Student: The target is Rap1 GTPase-GDP dissociation stimulator 1: MDNLSDTLKKLKITAADRTEGSLEGCLDCLLQALAQNNAETSEKIQGSGILQLFANLLTPQASCTAKVADIIAEVAKNEFMRIPCVDAGLISPLVQLLNSKDQEVLLQTGRALGNICYDSRKYQDIGDTFTTFKEL

The starting minibinder is: MTKEELEEVGREMVELVKQGEIEKAVEILEEVARKTGREDVHRILGPVVLKQAKKAAKEGNYKPFLNLFVGIYRN

The two are predicted to dock like this:
Amino acid sequence: MDNLSDTLKKLKITAADRTEGSLEGCLDCLLQALAQNNAETSEKIQGSGILQLFANLLTPQASCTAKVADIIAEVAKNEFMRIPCVDAGLISPLVQLLNSKDQEVLLQTGRALGNICYDSRKYQDIGDTFTTFKEL
Amino acid sequence: MTKEELEEVGREMVELVKQGEIEKAVEILEEVARKTGREDVHRILGPVVLKQAKKAAKEGNYKPFLNLFVGIYRN
């Protein structure tokens, strides 16, 4: 059983319980794995179902919010992961983070949104979502 | 474009918005999108970026906007 599989299993438990200390270590491991092999790691992240749980972690009050957004930005570098990120419901919480005063959160949120929207001719739903938010 | 270059352009955008020069601010944003290869991103997020530039101009605090701007266009 490799470290990535164990990390994903632990992350699903930790994200549900919002245990911040264990959560940060798991997120660091994911970032390291994405840096080593984005395609393989992204596929395992999608297969584990963890993307939907990230939507719950993208709150202004959470200490790991910038790190979660960073992971999403790295995942969204993979063109095959952009629709999965949208399908996981990540756009709405990312857009809400645009009101953050935390500079690192804003930087990583901008990266995540920019990468999800890259080559967006294929992603009509992304455009429709931002149309509804542009009056904010 | 480097972080520093994007920050300089972002400040220029906010200054133009403060002056009511919205069309010029949009032209600068379009050029940034071309230089960074993010024309598709601009099509979707450009209105959001402009709204955040207007917020920065109204509040007089550029730093949140500059971090968001760098994030969207640097990669």

Tutor: Every structure and binding outcome here comes from computational prediction, not from experiment.

Student: What does I44A/K63E do to the binder?

Tutor: It is predicted to stabilize the complex and becomes the parent. In helix 3, Ala44 keeps isoleucine's contacts with target Cys117 and Phe130, so a small side chain seems sufficient. In helix 4, Lys63 rests against target Gln103, whereas Glu63 only grazes it. These contacts don't explain the gain.

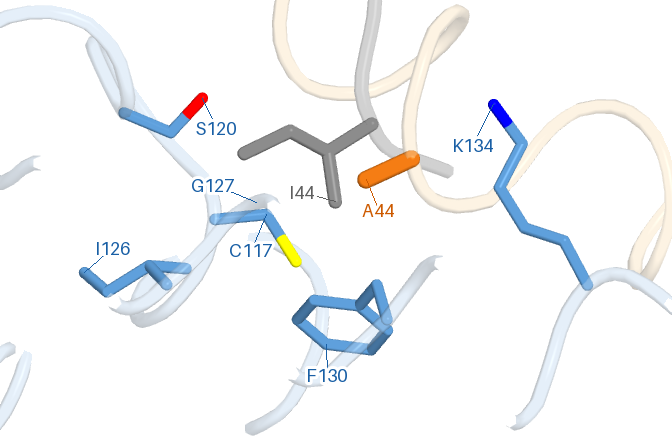
I44A near target Cys117 and Phe130, with the old side chain gray, the new one orange and target residues blue. Throughout, dashed lines are the polar contacts of just the one model drawn; the text follows the consensus of the predictions, so the two can differ.

Student: And R43K/G71A?

Tutor: Predicted affinity decreases sharply, and no reliable binding pose emerges. Arg43 sits near target Arg121, and lysine keeps that like charge. Gly71 forms a backbone-to-backbone hydrogen bond with target Arg111. Such a close approach may leave no room for a methyl group, though neither replacement is tested alone.

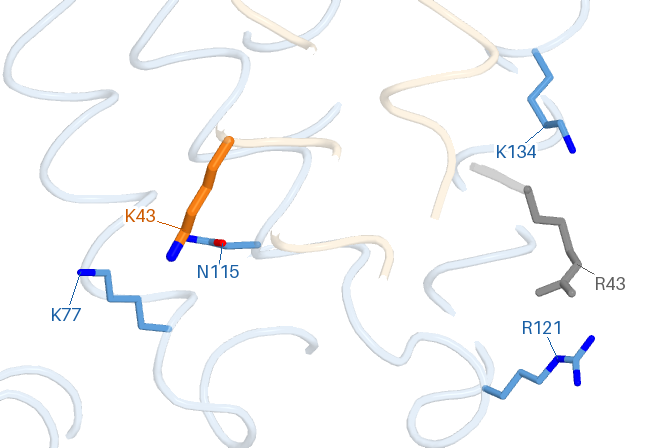
R43K, overlaid on the parent's pose, with target Arg121 and Lys134.

Student: How does R38V/D40Q fare?

Tutor: This mutant is expected to be a much weaker binder. Loop residue Arg38 hydrogen-bonds to target Asn115 and lies against Tyr118; valine keeps only the Tyr118 contact. In helix 3, Gln40 still bonds to target Ser120 but lacks aspartate's salt bridge with Arg121. Binder Ala44 also loses target Phe130. Any of these losses could contribute.

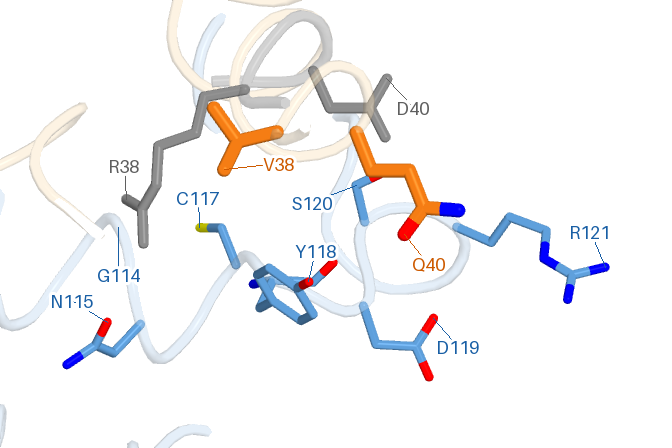
R38V/D40Q with target Asn115, Tyr118, Ser120 and Arg121.

Student: What about L45E/P47F in helix 3?

Tutor: It is predicted to destabilize the complex severely, leaving no dependable pose. Leu45 nestles against target Leu113, Cys117 and Phe130, a nonpolar patch where a carboxylate would probably be costly to bury. Pro47 only brushes target Lys134, but its replacement may matter too.

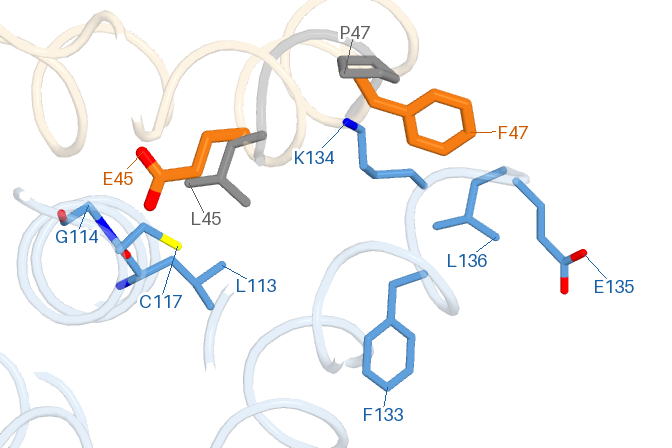
L45E/P47F, overlaid on the parent's pose, with target Leu113, Cys117 and Lys134.

Student: What happens with G37W/A44F?

Tutor: Predicted affinity is about the same, so the parent stays. Loop residue Trp37, like glycine, hardly reaches target Tyr118. Phe44 adds target Ser120 and Gly127 to alanine's contacts. Binder Asn75 gains a hydrogen bond to target Asn115 while Arg38 loses its own. Position 44 apparently has room for bulk without needing it.

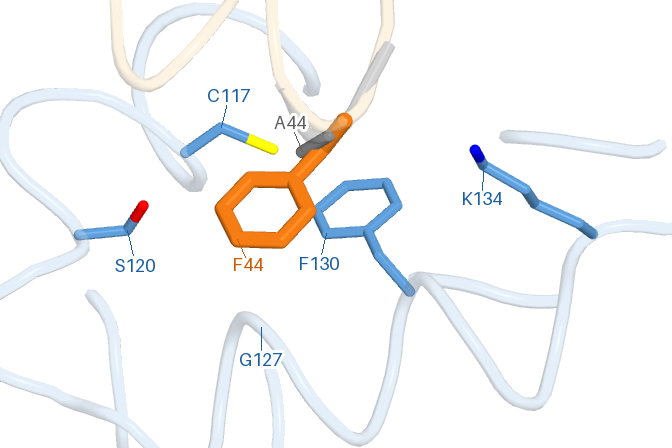
A44F with target Cys117, Ser120, Gly127 and Phe130.

Student: And I22V/D40Q?

Tutor: This pair is predicted to boost binding and is carried forward. Position 22, in helix 2, has no persistent target contact with either side chain. Asp40 forms a salt bridge with target Arg121 but sits beside the negative Asp119. Neutral Gln40 touches both and hydrogen-bonds to the backbone of Ser120 and Arg121. Relieving the repulsion may outweigh losing the salt bridge, although Val22 could contribute. It also makes Val38 the likelier liability in R38V/D40Q.

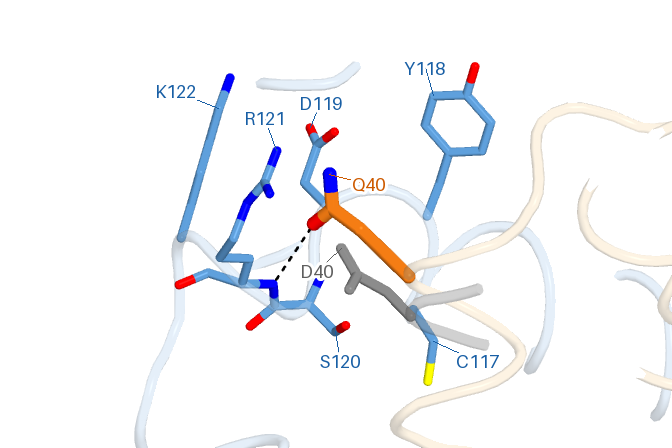
D40Q with target Asp119, Ser120 and Arg121.

Student: What does N67A/L68Y do in helix 4?

Tutor: It is predicted to diminish binding greatly, with no trustworthy pose. In the parent, Asn67 meets target Gln103 and Leu68 meets target Leu98. Alanine removes a polar group, while tyrosine may be too large for its nonpolar site. The two effects can't be separated.

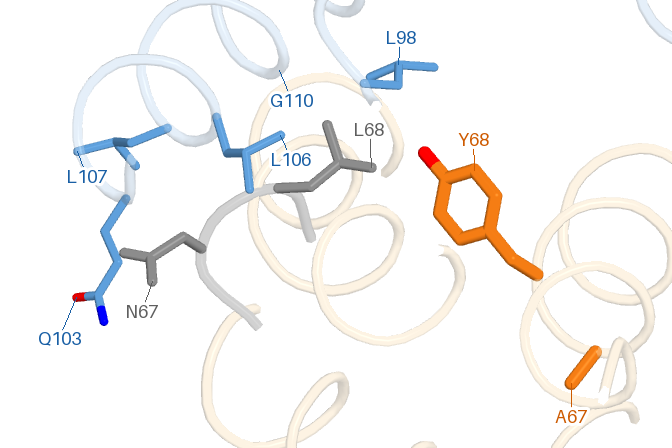
N67A/L68Y, overlaid on the parent's pose, with target Leu98, Gln103 and Leu106.

Student: What about R38N/R43Q?

Tutor: Predicted binding is essentially unchanged, and the parent is kept. Asn38 gives up arginine's hydrogen bond to target Asn115 and only skims Tyr118. Position 43 stays marginal near target Arg121, and binder Val41 loses target Gly114. Neither arginine seems essential, so Val38's earlier trouble may reflect a branched, nonpolar residue fitting this loop poorly.

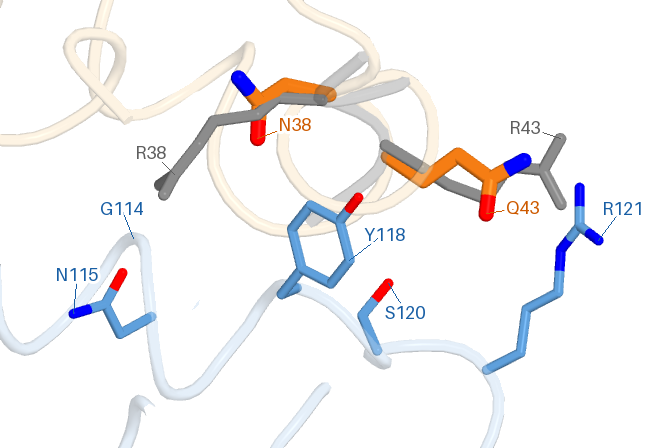
R38N/R43Q with target Asn115, Tyr118, Ser120 and Arg121.

Student: How does P64D/G71R compare?

Tutor: It is expected to be a weaker binder, and it docks differently. Pro64, in helix 4, lightly touches target Leu106, and Gly71 bonds to the backbone of target Arg111. Neither new residue holds a lasting contact. A long, positive side chain at 71 plausibly prevents the close approach, though Asp64 may share the blame.

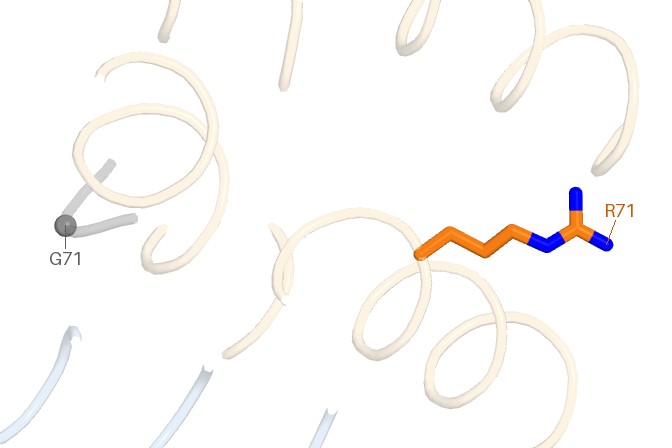
G71R, with the parent overlaid on the new pose and no target residue near enough to draw.

Student: And N67L/V70M?

Tutor: Predicted affinity decreases steeply, and the pose becomes uncertain. Leucine replaces the polar Asn67 beside target Gln103, while methionine lengthens the compact Val70 against target Leu107. This face of helix 4 may have little space to spare.

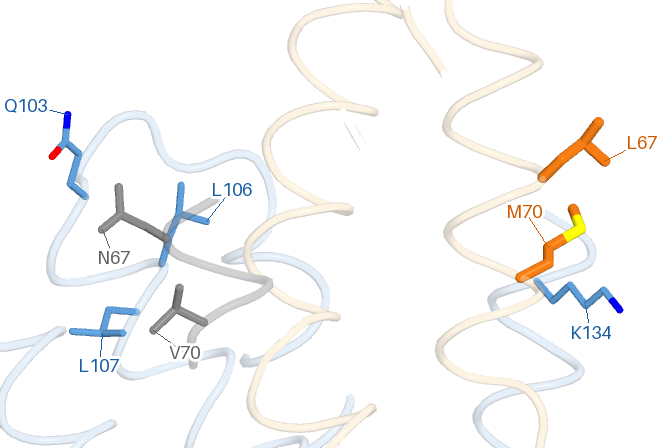
N67L/V70M, overlaid on the parent's pose, with target Gln103, Leu106 and Leu107.

Student: What comes of V48A/N67S?

Tutor: The complex is predicted to be about as stable as before, and neither replacement is kept. Position 48, in helix 3, only grazes target Leu98 either way. Ser67 preserves the contact with target Gln103 and adds Leu107, suggesting that another small polar residue can stand in for asparagine.

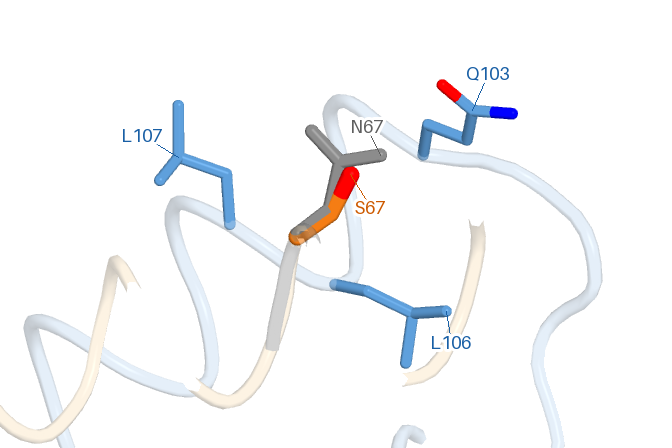
N67S with target Gln103, Leu106 and Leu107.

Student: What about E7V/L68I?

Tutor: Predicted affinity increases, making this the parent. Position 7, in helix 1, has no regular target contact before or after. Leu68 touches target Leu98, while Ile68 reaches both Leu98 and Leu106. Binder Glu63 and Pro64 also settle against target Gln103 and Leu106, although Arg38 loses its bond to Asn115, and Val41 and Asn67 lose packing against Gly114 and Gln103. Isoleucine's shape may suit the two leucines better, but an indirect effect of Val7 remains possible.

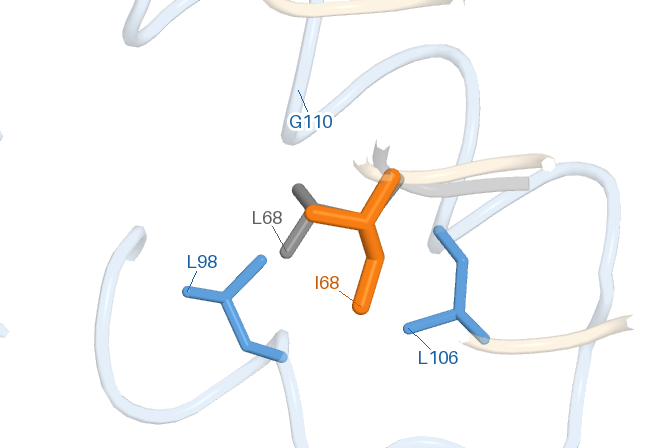
L68I with target Leu98, Leu106 and Gly110.

Student: And E63W/I72V?

Tutor: That mutant is predicted to destabilize the complex markedly, with no convincing pose. Tryptophan puts a large ring where Glu63 meets the polar target Gln103. Valine shortens Ile72, which in helix 4 covers target Gly110. Crowding at one site or a gap at the other could be responsible.

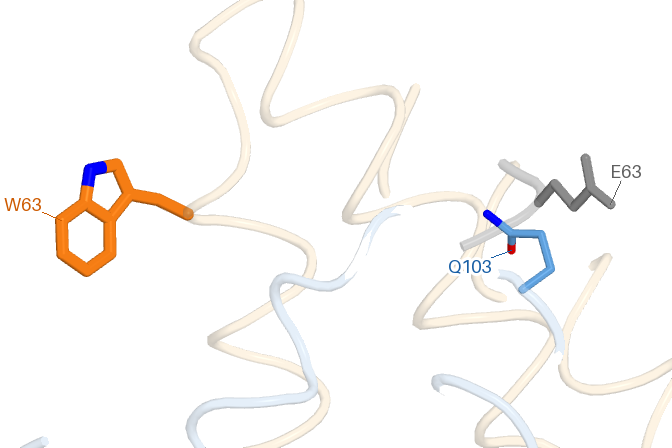
E63W, overlaid on the parent's pose, with target Gln103.

Student: What does V41I/I68P do?

Tutor: A far weaker binder is expected, and its placement is unreliable. Val41, in helix 3, sits against target Cys117 and Tyr118, and isoleucine adds just one carbon. Proline seems the likelier problem: it removes isoleucine's reach toward target Leu98 and Leu106 and, lacking a backbone NH, can disrupt helix 4.

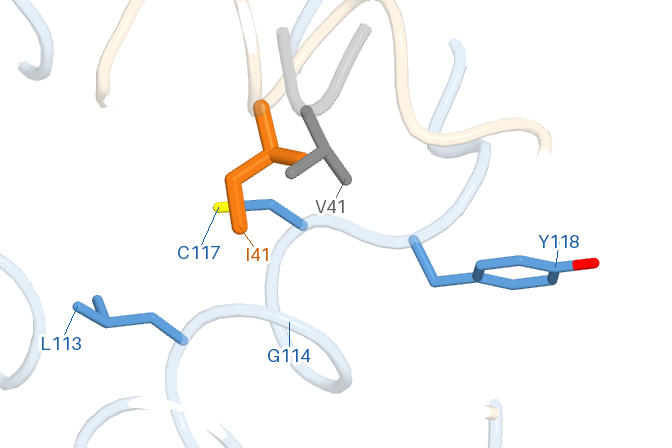
V41I with target Gly114, Cys117 and Tyr118.

Student: How about V41L/N75D?

Tutor: It makes little difference to predicted affinity, so the parent stands. Leu41 keeps target Cys117 and Tyr118 and adds Gly114, while binder Ala44 loses Cys117. At the binder's end, Asp75 drops asparagine's hydrogen bond and packing with target Asn115. Either the changes are minor or they offset each other.

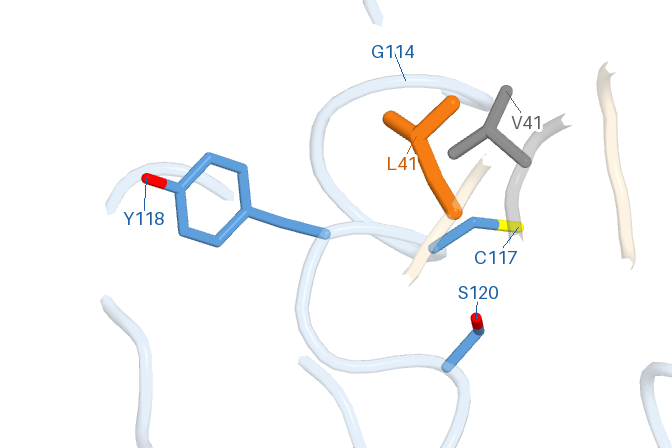
V41L with target Gly114, Cys117 and Tyr118.

Student: And N67F/G71A?

Tutor: Together they are predicted to diminish binding drastically, and no credible pose remains. In this parent, Asn67 hydrogen-bonds to target Gln103 and touches Leu107; phenylalanine cannot make that side-chain bond. Ala71 again adds bulk where the binder meets the backbone of target Arg111. Both may hurt.

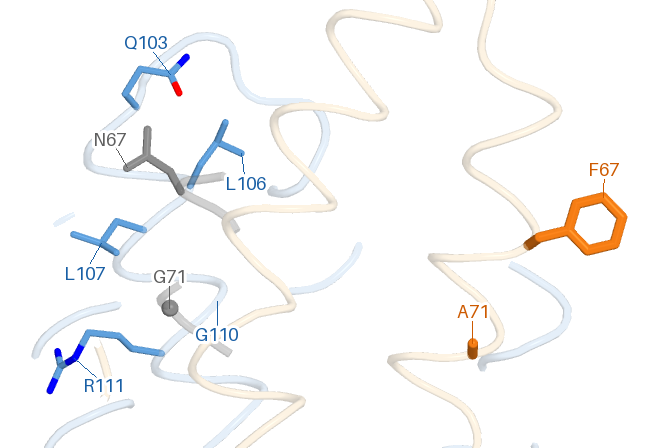
N67F/G71A, overlaid on the parent's pose, with target Gln103, Leu107, Gly110 and Arg111.

Student: What happens with E63D/P64A?

Tutor: Predicted binding holds roughly level, and the parent is retained. The smaller residues loosen their contacts with target Gln103 and Leu106. Meanwhile, binder Arg38 and Gln40 gain hydrogen bonds to target Asn115 and the Arg121 backbone, and Val41 regains Gly114, perhaps compensating.

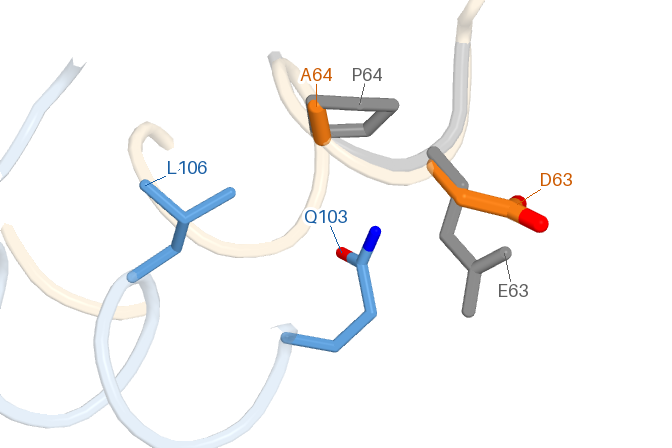
E63D/P64A with target Gln103 and Leu106.

Student: And E63W/P64L at the same positions?

Tutor: Here predicted affinity decreases substantially. Trp63 scarcely meets target Gln103, where glutamate sits snugly. Leu64 keeps proline's contact with target Leu106 and adds Lys101, and binder Arg38 regains its bond to Asn115. The contacts hardly explain such a drop, though this end of helix 4 may tolerate shrinking better than added bulk.

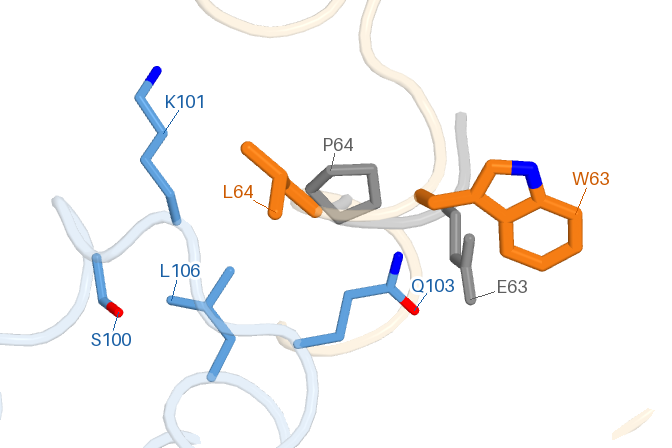
E63W/P64L with target Lys101, Gln103 and Leu106.

Student: What about P64L/I68E?

Tutor: It is expected to be a much weaker binder. Leu64 again touches target Lys101 and Leu106. Glu68 keeps isoleucine's neighbors, target Leu98 and Leu106, but sets a charge against them, which is probably unfavorable. Leu64 may also contribute. Added contacts from binder Arg38, Val41 and Gln52 don't make up the loss.

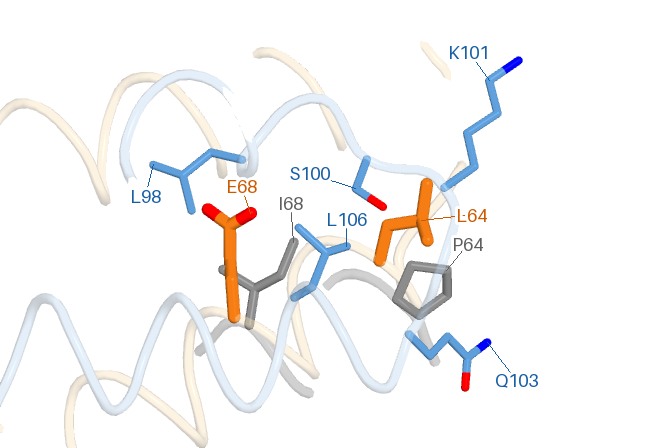
P64L/I68E with target Leu98, Lys101 and Leu106.

Student: Which design is best overall?

Tutor: The one carrying E7V/I22V/D40Q/I44A/K63E/L68I. It is expected to be a much stronger binder than the starting design, with a confidently predicted interface: MTKEELVEVGREMVELVKQGEVEKAVEILEEVARKTGREQVHRALGPVVLKQAKKAAKEGNYEPFLNIFVGIYRN

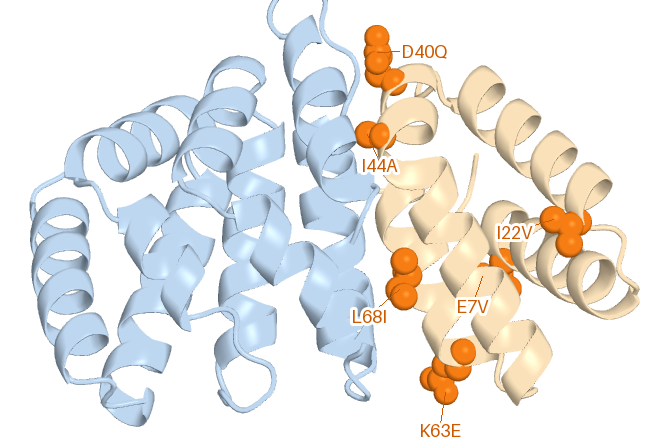
The final complex, with the target pale blue, the binder pale orange and side chains that differ from the start as orange spheres.

Student: So what does this target want from a binder?

Tutor: The predictions favor nonpolar contacts from two helices, edged by polar residues, though paired replacements make each assignment tentative. In helix 3, they favor valine or leucine at 41 against target Cys117 and Tyr118, and Leu45 against Leu113, Cys117 and Phe130. Alanine suffices at 44, and neutral glutamine suits 40, near target Asp119.

In helix 4, they favor Ile68 against target Leu98 and Leu106, Val70 against Leu107, Ile72 over Gly110, and Gly71 for the backbone bond to Arg111. Beside target Gln103, they favor asparagine or serine at 67 and an acidic residue at 63, with proline or alanine at 64. Loop residues Arg38 and Asn75 add hydrogen bonds but appear replaceable.

The predictions argue against charge at 45 or 68, proline or tyrosine at 68, valine at 38, large nonpolar residues at 63, 64 or 67, and any side chain at 71.